The target was an SH2 domain-containing protein from Percomorphaceae.

Target sequence: MEREGLFIQSIYYGKIGSVVTERLLERFGQDGSFLLRDSETVQGAYCLCVRKAPFVYTYRLSHSTSGWSLQDSGESLRRFEALESLINHYRRVTVTRVGIVPLIAPLNKTQIPDSICEEFLYLEMSSGSSKT

Starting binder sequence: MNELLLEFLELLEIKDEEIFKKEFDDWSKKAKDFLEKNYDEIDEDIISESSLERLYRYFRKVRKDPSAFLKYSKELERFLRKILRQKERRRRR

Modelled complex:
């Protein structure tokens, strides 16, 4: 993910999990808002998460030597060399053709107030940081 | 086609509000029971616990106000089909 350009970096939230993802999209997004995060169930994989009320839809991203692909897109054989190209492709297609919800508005990290970022960091430490 | 999805599609044909309320209540209880019994087979990245809570919140909203069903019925259908595709993949793989 660090090898991706500024756009991808602006919507890549790392290891925040599904609960935080849904809270961010619900509170700061609108229908069609999307972001990227780490997969919680497949190490090294990523998820594209898209809001369409009343739900947030999650699609796994696969990266291989053949490029990036979006799982369950209806185009499982289509590959993209750059992840931004994949995102731009699925922003142009309609939900009726490829079976995914519309990608309309990226949720840029700059839209999230710093105080909210601190709140999420605190919650993550409280829920997952007990070592002893 | 999964029986739960077929029954959902039949709800779309119900025009009488009192019949709809009864049938939706019965169907939504079946749907919740199915999802809870099968949750361990669902990839949490694809269908998370918080996504299920949103679904159950939607069920409660429709029970109070049936007009909410038609507003979101397309997205409910999409969500059900995504769950069924997830379950089909695990059964094959």
């Amino acid at each position: 993910m660090e090898r991706e350009g500024l756009f991808i970096q602006s919507i890549y939230y790392g290891k925040i999990g599904s609960v935080v993802t849904e809270r961010l999209l619900e509170r700061f997004g609108q229908d069609g808002s999307f972001l990227l995060r780490d997969s919680e169930t497949v190490q090294g994989a990523y998820c594209l998460c898209v809001r369409k009320a009343p739900f947030v839809y999650t699609y796994r991203l696969s990266h291989s030597t053949s490029g990036w692909s979006l799982q369950d897109s209806g185009e499982s054989l289509r590959r993209f060399e750059a992840l931004e190209s994949l995102i731009n492709h699925y922003r142009r297609v309609t939900v009726t053709r490829v079976g995914i919800v519309p990608l309309i508005a990226p949720l840029n990290k700059t839209q999230i107030p710093d105080s909210i970022c601190e709140e999420f960091l605190y919650l993550e430490m409280s829920s997952g940081s007990s070592k002893t | 086609m999964n029986e739960l999805l077929l029954e959902f599609l039949e709800l779309l044909e119900i025009k009488d509000e009192e019949i709809f309320k009864k049938e939706f209540d019965d169907w939504s209880k079946k749907a919740k029971d199915f999802l809870e019994k099968n949750y361990d087979e669902i990839d949490e990245d694809i269908i998370s616990e918080s996504s299920l809570e949103r679904l159950y919140r939607y069920f409660r909203k429709v029970r109070k106000d049936p007009s909410a069903f038609l507003k979101y019925s397309k997205e409910l259908e999409r969500f059900l089909r995504k769950i069924l595709r997830q379950k089909e993949r695990r059964r094959r793989r």

Every structure and outcome described here was computed, and none came from a binding measurement.

## Trial 1: Ser50Asn, Arg78Tyr and Phe79Asn

In the starting binder, Ser50 hydrogen-bonded to target Glu22, Arg78 lay against target Tyr57 and Val101, and Phe79 rested on target Phe55 and Tyr57. With all three swapped, predicted affinity was far lower, and the binder could not be placed reliably. Putting polar asparagine against two aromatic rings was a plausible cost, but no swap could be blamed individually.

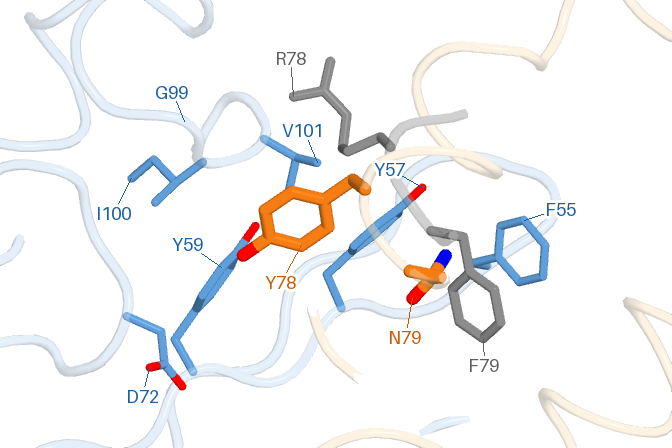
Arg78Tyr and Phe79Asn near target Phe55, Tyr57 and Val101, with old side chains in gray, new ones in orange and target residues in blue. The close-ups each come from a single predicted structure, whose polar contacts are dashed; the text follows the consensus of the predictions, so the two can differ.

## Trial 2: Leu55Ile

Binder Leu55, in helix 3, touched target Phe55. Swapping it for isoleucine was predicted to be deleterious and left the binding geometry uncertain. Isoleucine is equally hydrophobic but branches closer to the backbone, so shape probably mattered here.

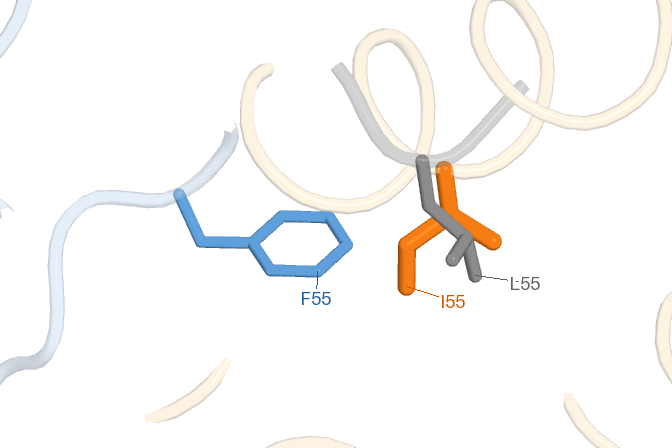
Leu55Ile beside target Phe55.

## Trial 3: Tyr72Met, Glu75Trp and Arg78Met

These swaps all fell in binder helix 4. Tyr72 lay on target Ala53 and Pro54, and Arg78 on target Tyr57 and Val101. Glu75 contacted target Lys52 and Phe55 and hydrogen-bonded to target Tyr57. The variant scored below the parent sequence, with no dependable model of the complex. Replacing charged, hydrogen-bonding groups with hydrophobic ones may have hurt, though the effects were not separable.

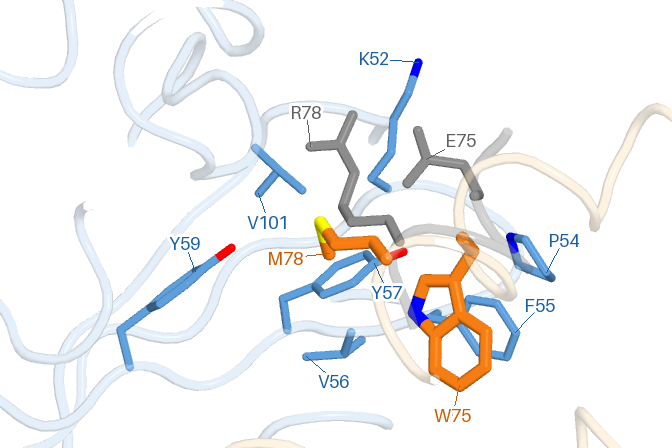
Glu75Trp and Arg78Met laid onto the earlier design's pose, near target Lys52, Phe55, Tyr57 and Val101.

## Trial 4: Glu44Lys

Glu44, in a binder loop, had no lasting contact with the target. Reversing its charge gave a much higher predicted affinity, and the variant became the parent sequence. Lys44 only grazed target Thr41, while binder Arg78 gained a hydrogen bond to the backbone of target Gly99. These contacts hardly explained so large a gain. A positive charge between binder Asp43 and Asp45 may have eased repulsion within the loop or with target Glu40.

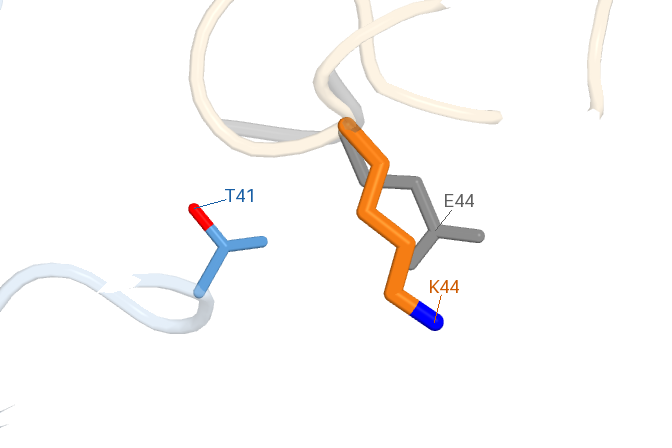
Glu44Lys beside target Thr41.

## Trial 5: Ser51Leu

From helix 3, binder Ser51 hydrogen-bonded to target Glu22. The leucine variant scored below the parent sequence. Leu51 reached target Phe55 but could not keep the hydrogen bond, and binder Arg54 lost its salt bridge to Glu22. The added hydrophobic contact apparently did not repay the lost polar ones.

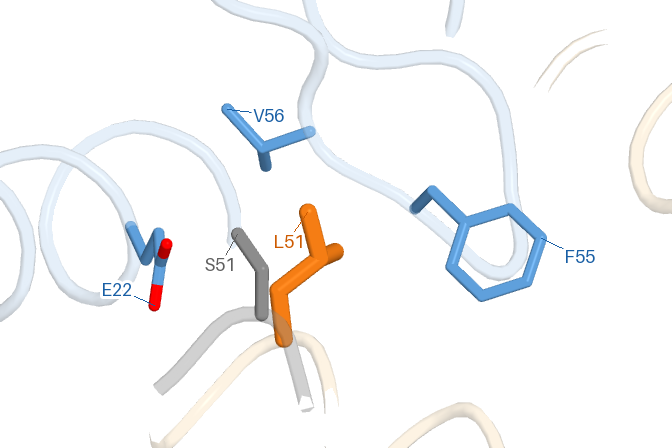
Ser51Leu with target Glu22, Phe55 and Val56.

## Trial 6: Asp45Ser, Glu75Thr and Arg85Ala

Binder Asp45 formed salt bridges with target Arg37 and Arg60, and hydrogen bonds with target Ser39, Thr41 and the Glu40 backbone. In helix 4, Glu75 hydrogen-bonded to target Tyr57, and Arg85 paired with target Asp72. Together the swaps were predicted to be strongly deleterious, and no trustworthy pose emerged. Losing the carboxylate that faced the target arginines was a likely cause, but the other swaps also removed charges.

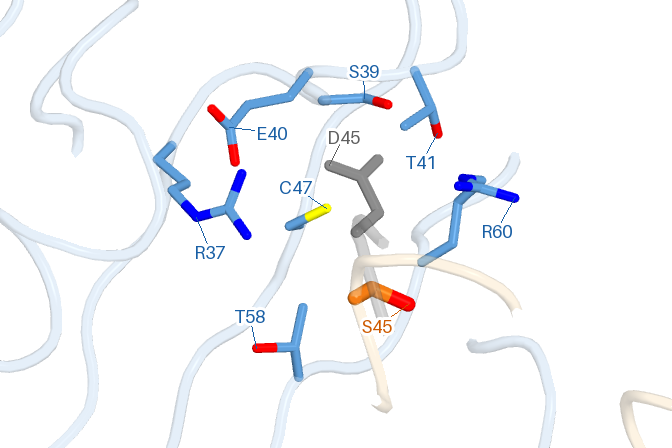
Asp45Ser laid onto the earlier design's pose, among target Arg37, Ser39, Thr41 and Arg60.

## Trial 7: Arg78His

Binder Arg78 stretched across target Tyr57, Val98 and Val101 and hydrogen-bonded to the Gly99 backbone. With histidine there, predicted affinity was lower. His78 touched target Tyr57 and Gly99 and hydrogen-bonded to target Tyr59 instead. Binder Glu75 gained a salt bridge with target Lys52 but lost a hydrogen bond to Tyr57. The shorter ring probably could not reproduce arginine's combination of reach and backbone bonding.

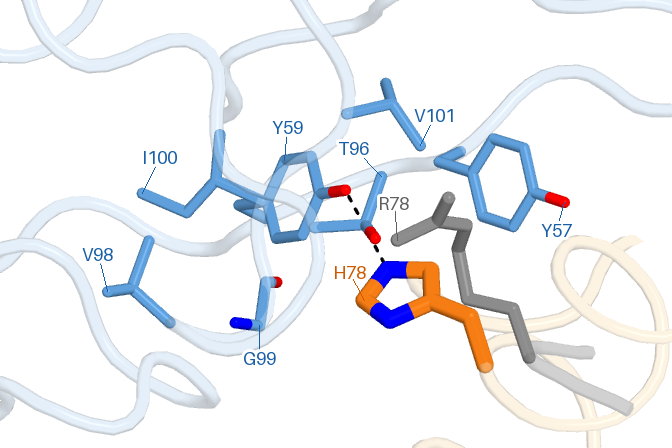
Arg78His with target Tyr57, Tyr59, Val98, Gly99 and Val101.

## Trial 8: Glu75Met

Besides hydrogen-bonding to target Tyr57, binder Glu75 nestled against target Lys52, Pro54 and Phe55. The methionine variant scored far below the parent sequence and had no well-defined placement. Methionine is similar in length but lacks the carboxylate, suggesting that this position needed polar chemistry as well as reach.

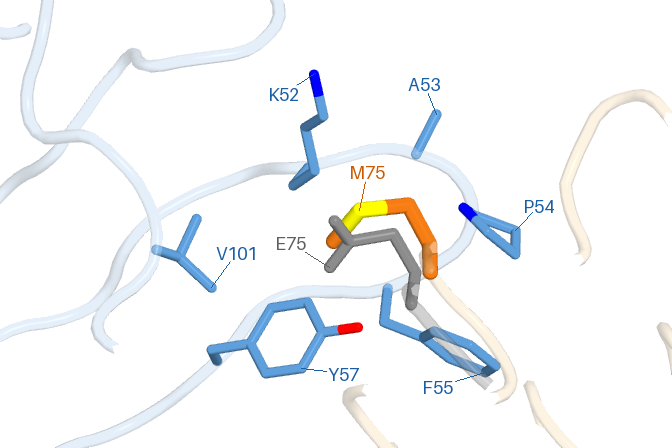
Glu75Met near target Lys52, Pro54, Phe55 and Tyr57.

## Trial 9: Lys44Trp

Binder Lys44 made only glancing contact with target Thr41. Tryptophan in its place was predicted to be highly deleterious, leaving the pose unresolved. So light a contact could not account for this. Since lysine outscored both glutamate and tryptophan, the loop seemed to prefer a flexible, positive side chain.

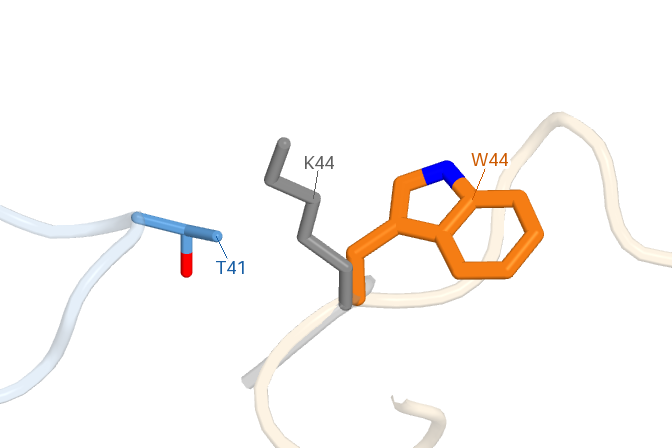
Lys44Trp beside target Thr41.

## Trial 10: Arg54Asn

Binder Arg54, in helix 3, formed salt bridges with target Glu22 and Glu26 and leaned on target Phe55. Predicted affinity was lower after the swap. Asn54 hydrogen-bonded to the backbone of target Pro54, and binder Asp43 gained packing against target Thr41. Neither appeared to compensate for removing a long, positive side chain from beside the target's acidic helix.

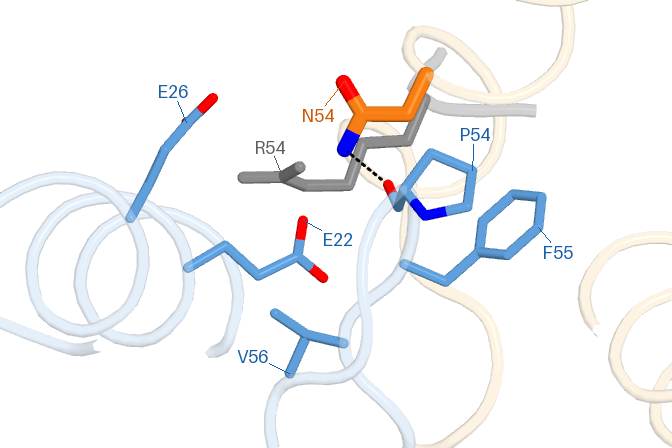
Arg54Asn with target Glu22, Glu26, Pro54 and Phe55.

## Trial 11: Leu76Arg

Leu76, in binder helix 4, just brushed target Phe55. Arginine at this position scored far below the parent sequence, and the complex could not be modelled with confidence. The old contact explained little. Leucine may have supported the binder's own helix packing, where a charge would be costly.

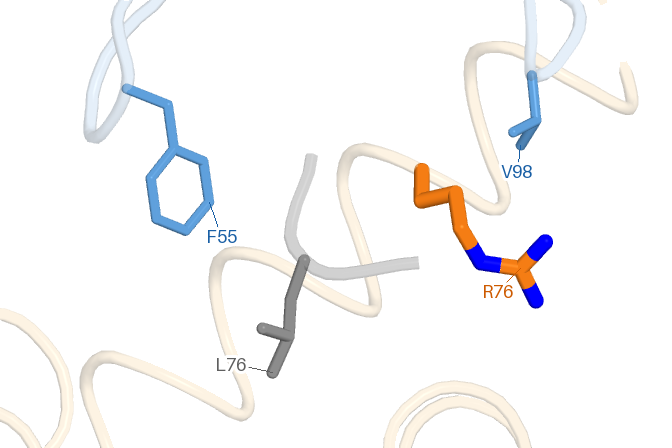
Leu76Arg laid onto the earlier design's pose, with target Phe55 and Val98.

## Trial 12: Phe79Met

Binder Phe79 sat against the rings of target Phe55 and Tyr57. The swap to methionine was predicted to be beneficial and was carried forward into the parent sequence. Met79 kept the same partners, so no new contact explained the gain. Its flexible hydrophobic chain may have fitted the rings more closely than rigid phenylalanine did.

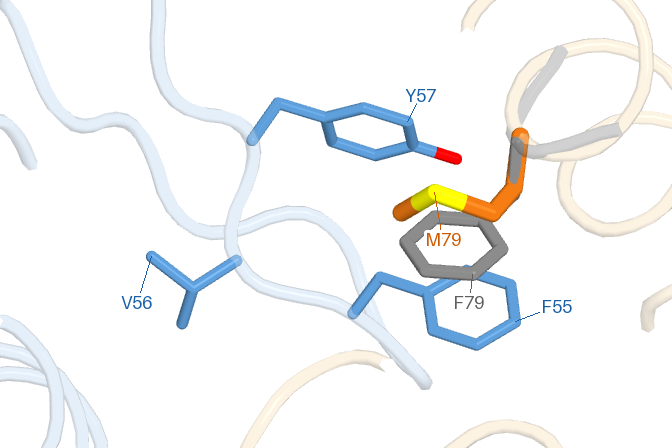
Phe79Met with target Phe55, Val56 and Tyr57.

## Trial 13: Glu77Pro

Binder Glu77 lay in helix 4 without a persistent target contact. The proline variant had lower predicted affinity. Pro77 made no steady contact either, so the cost was probably structural: proline lacks the backbone amide hydrogen that helps hold a helix together, and this helix carried much of the interface.

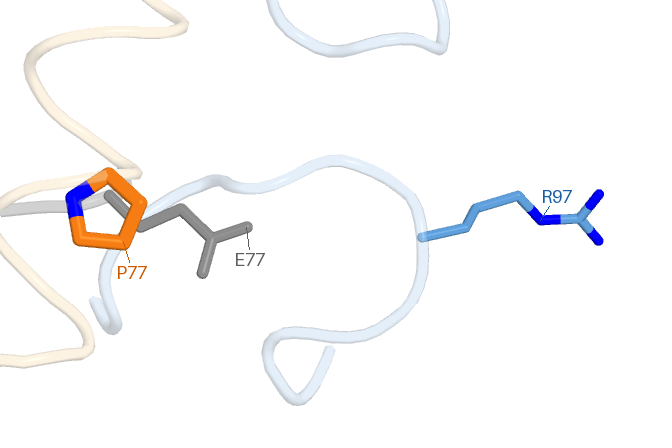
Glu77Pro near target Arg97.

## Trial 14: Arg54Glu, Tyr72Arg and Arg78Lys

On the binder, Arg54 paired with target Glu22 and Glu26, Tyr72 covered target Ala53 and Pro54, and Arg78 contacted target Tyr57, Val101 and the Gly99 backbone. This combination scored far below the parent sequence and yielded no reliable pose. Glu54 would have faced like charges, and Lys78 lacked arginine's broad hydrogen-bonding tip, but the trial isolated neither effect.

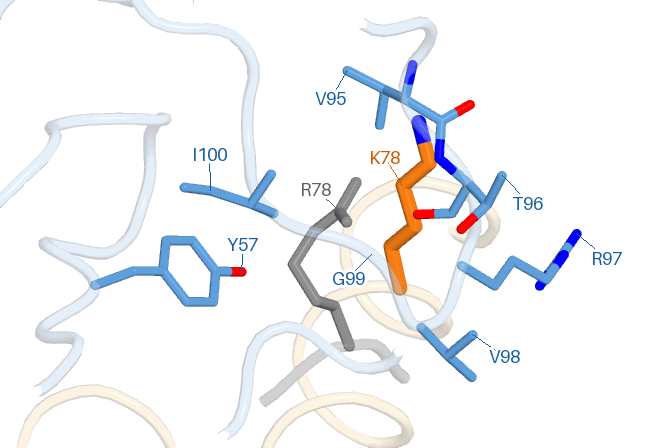
Arg78Lys laid onto the earlier design's pose, near target Tyr57, Val98 and Gly99.

## Trial 15: Ser50Arg, Tyr58Glu and Tyr72Glu

Binder Ser50 now only skimmed target Ser18, Val19 and Glu22. Binder Tyr58 lightly touched target Pro54, and Tyr72 lay on target Ala53 and Pro54. Predicted affinity was higher with the three swaps, and all entered the parent sequence.

Arg50 formed salt bridges with target Glu22 and Glu26, although binder Ser51 lost its hydrogen bond to Glu22. Glu58 settled against target Pro54, which Glu72 only grazed. Better charge pairing with the acidic helix was a plausible reason, but the credit belonged to the set.

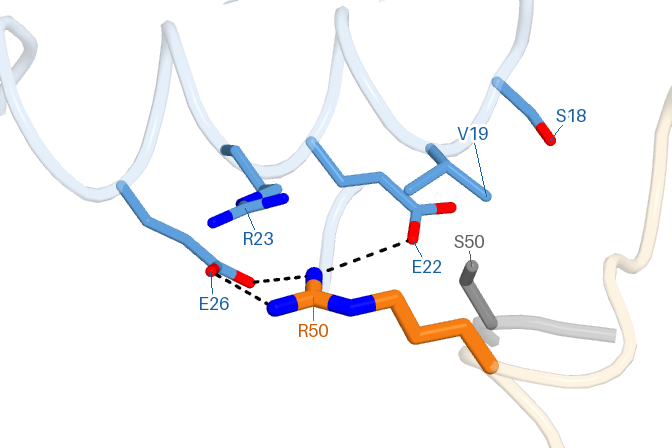
Ser50Arg with target Ser18, Val19, Glu22 and Glu26.

## Trial 16: Asp43Glu

In the binder loop, Asp43 hydrogen-bonded to target Thr41 and formed a salt bridge with target Arg60. Lengthening it by one methylene was predicted to be severely deleterious, and the binder's position became uncertain. The charge was unchanged, so the site probably required precise placement of the carboxylate.

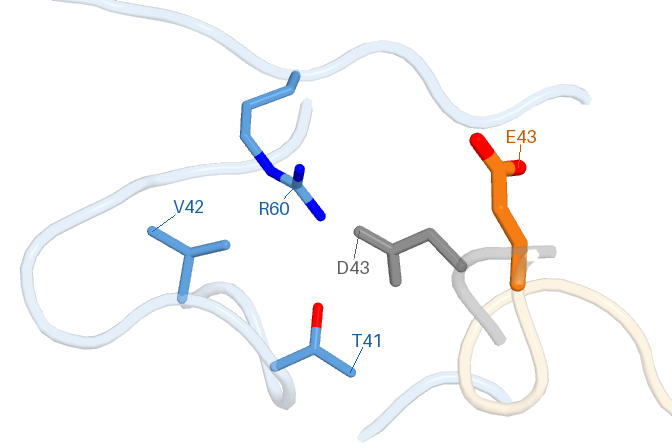
Asp43Glu laid onto the earlier design's pose, near target Thr41, Val42 and Arg60.

## Trial 17: Asp45His

Binder Asp45 bridged target Arg37 and Arg60 and hydrogen-bonded to target Ser39 and the Glu40 backbone. With histidine, predicted affinity was far lower and no convincing pose remained. A bulkier, largely neutral ring presumably could not satisfy this positive pocket, consistent with the earlier variant containing Asp45Ser.

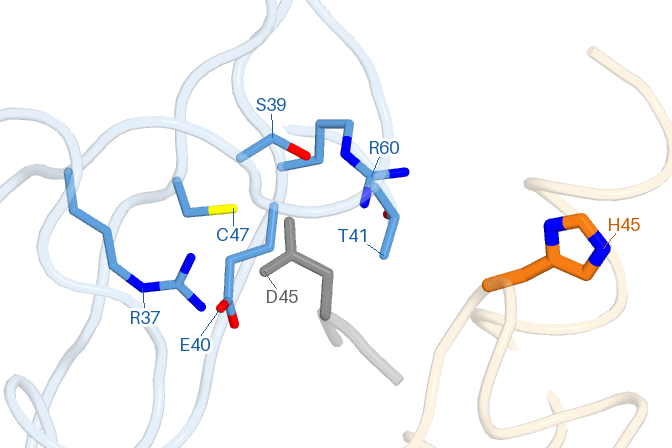
Asp45His laid onto the earlier design's pose, among target Arg37, Ser39, Glu40 and Arg60.

## What the predictions favored

The best design came from trial 15 and carried Glu44Lys, Ser50Arg, Tyr58Glu, Tyr72Glu and Phe79Met. It scored far above the starting binder, with a confidently predicted interface.

Final binder sequence: MNELLLEFLELLEIKDEEIFKKEFDDWSKKAKDFLEKNYDEIDKDIISERSLERLYREFRKVRKDPSAFLKESKELERMLRKILRQKERRRRR

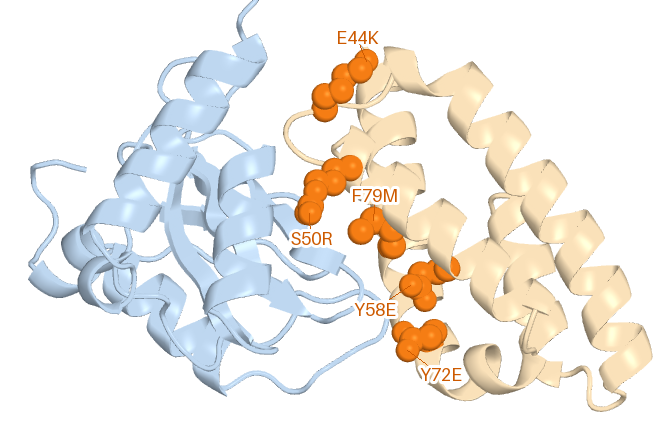
The final complex, with the target in pale blue, the binder in pale orange and side chains that differ from the start as orange spheres.

At the target's Arg37 and Arg60 pocket, the predictions favored short acidic side chains, binder Asp43 and Asp45, with lysine between them. Facing target Glu22 and Glu26, they favored long positive ones: Arg54, and Arg50, which was tested only alongside other swaps.

Around target Phe55 and Tyr57, the preferred binder residues were hydrophobic Leu55, Leu76 and Met79, together with Glu75 for hydrogen bonding. Arg78 both lay along target Tyr57 and reached the backbone of target Thr96 and Gly99.

The predictions argued against lengthening or neutralizing the loop aspartates, trading polar contacts at binder positions 51 and 75 for hydrophobic bulk, replacing Arg54 or Arg78, and putting tryptophan at 44, isoleucine at 55, arginine at 76 or proline at 77.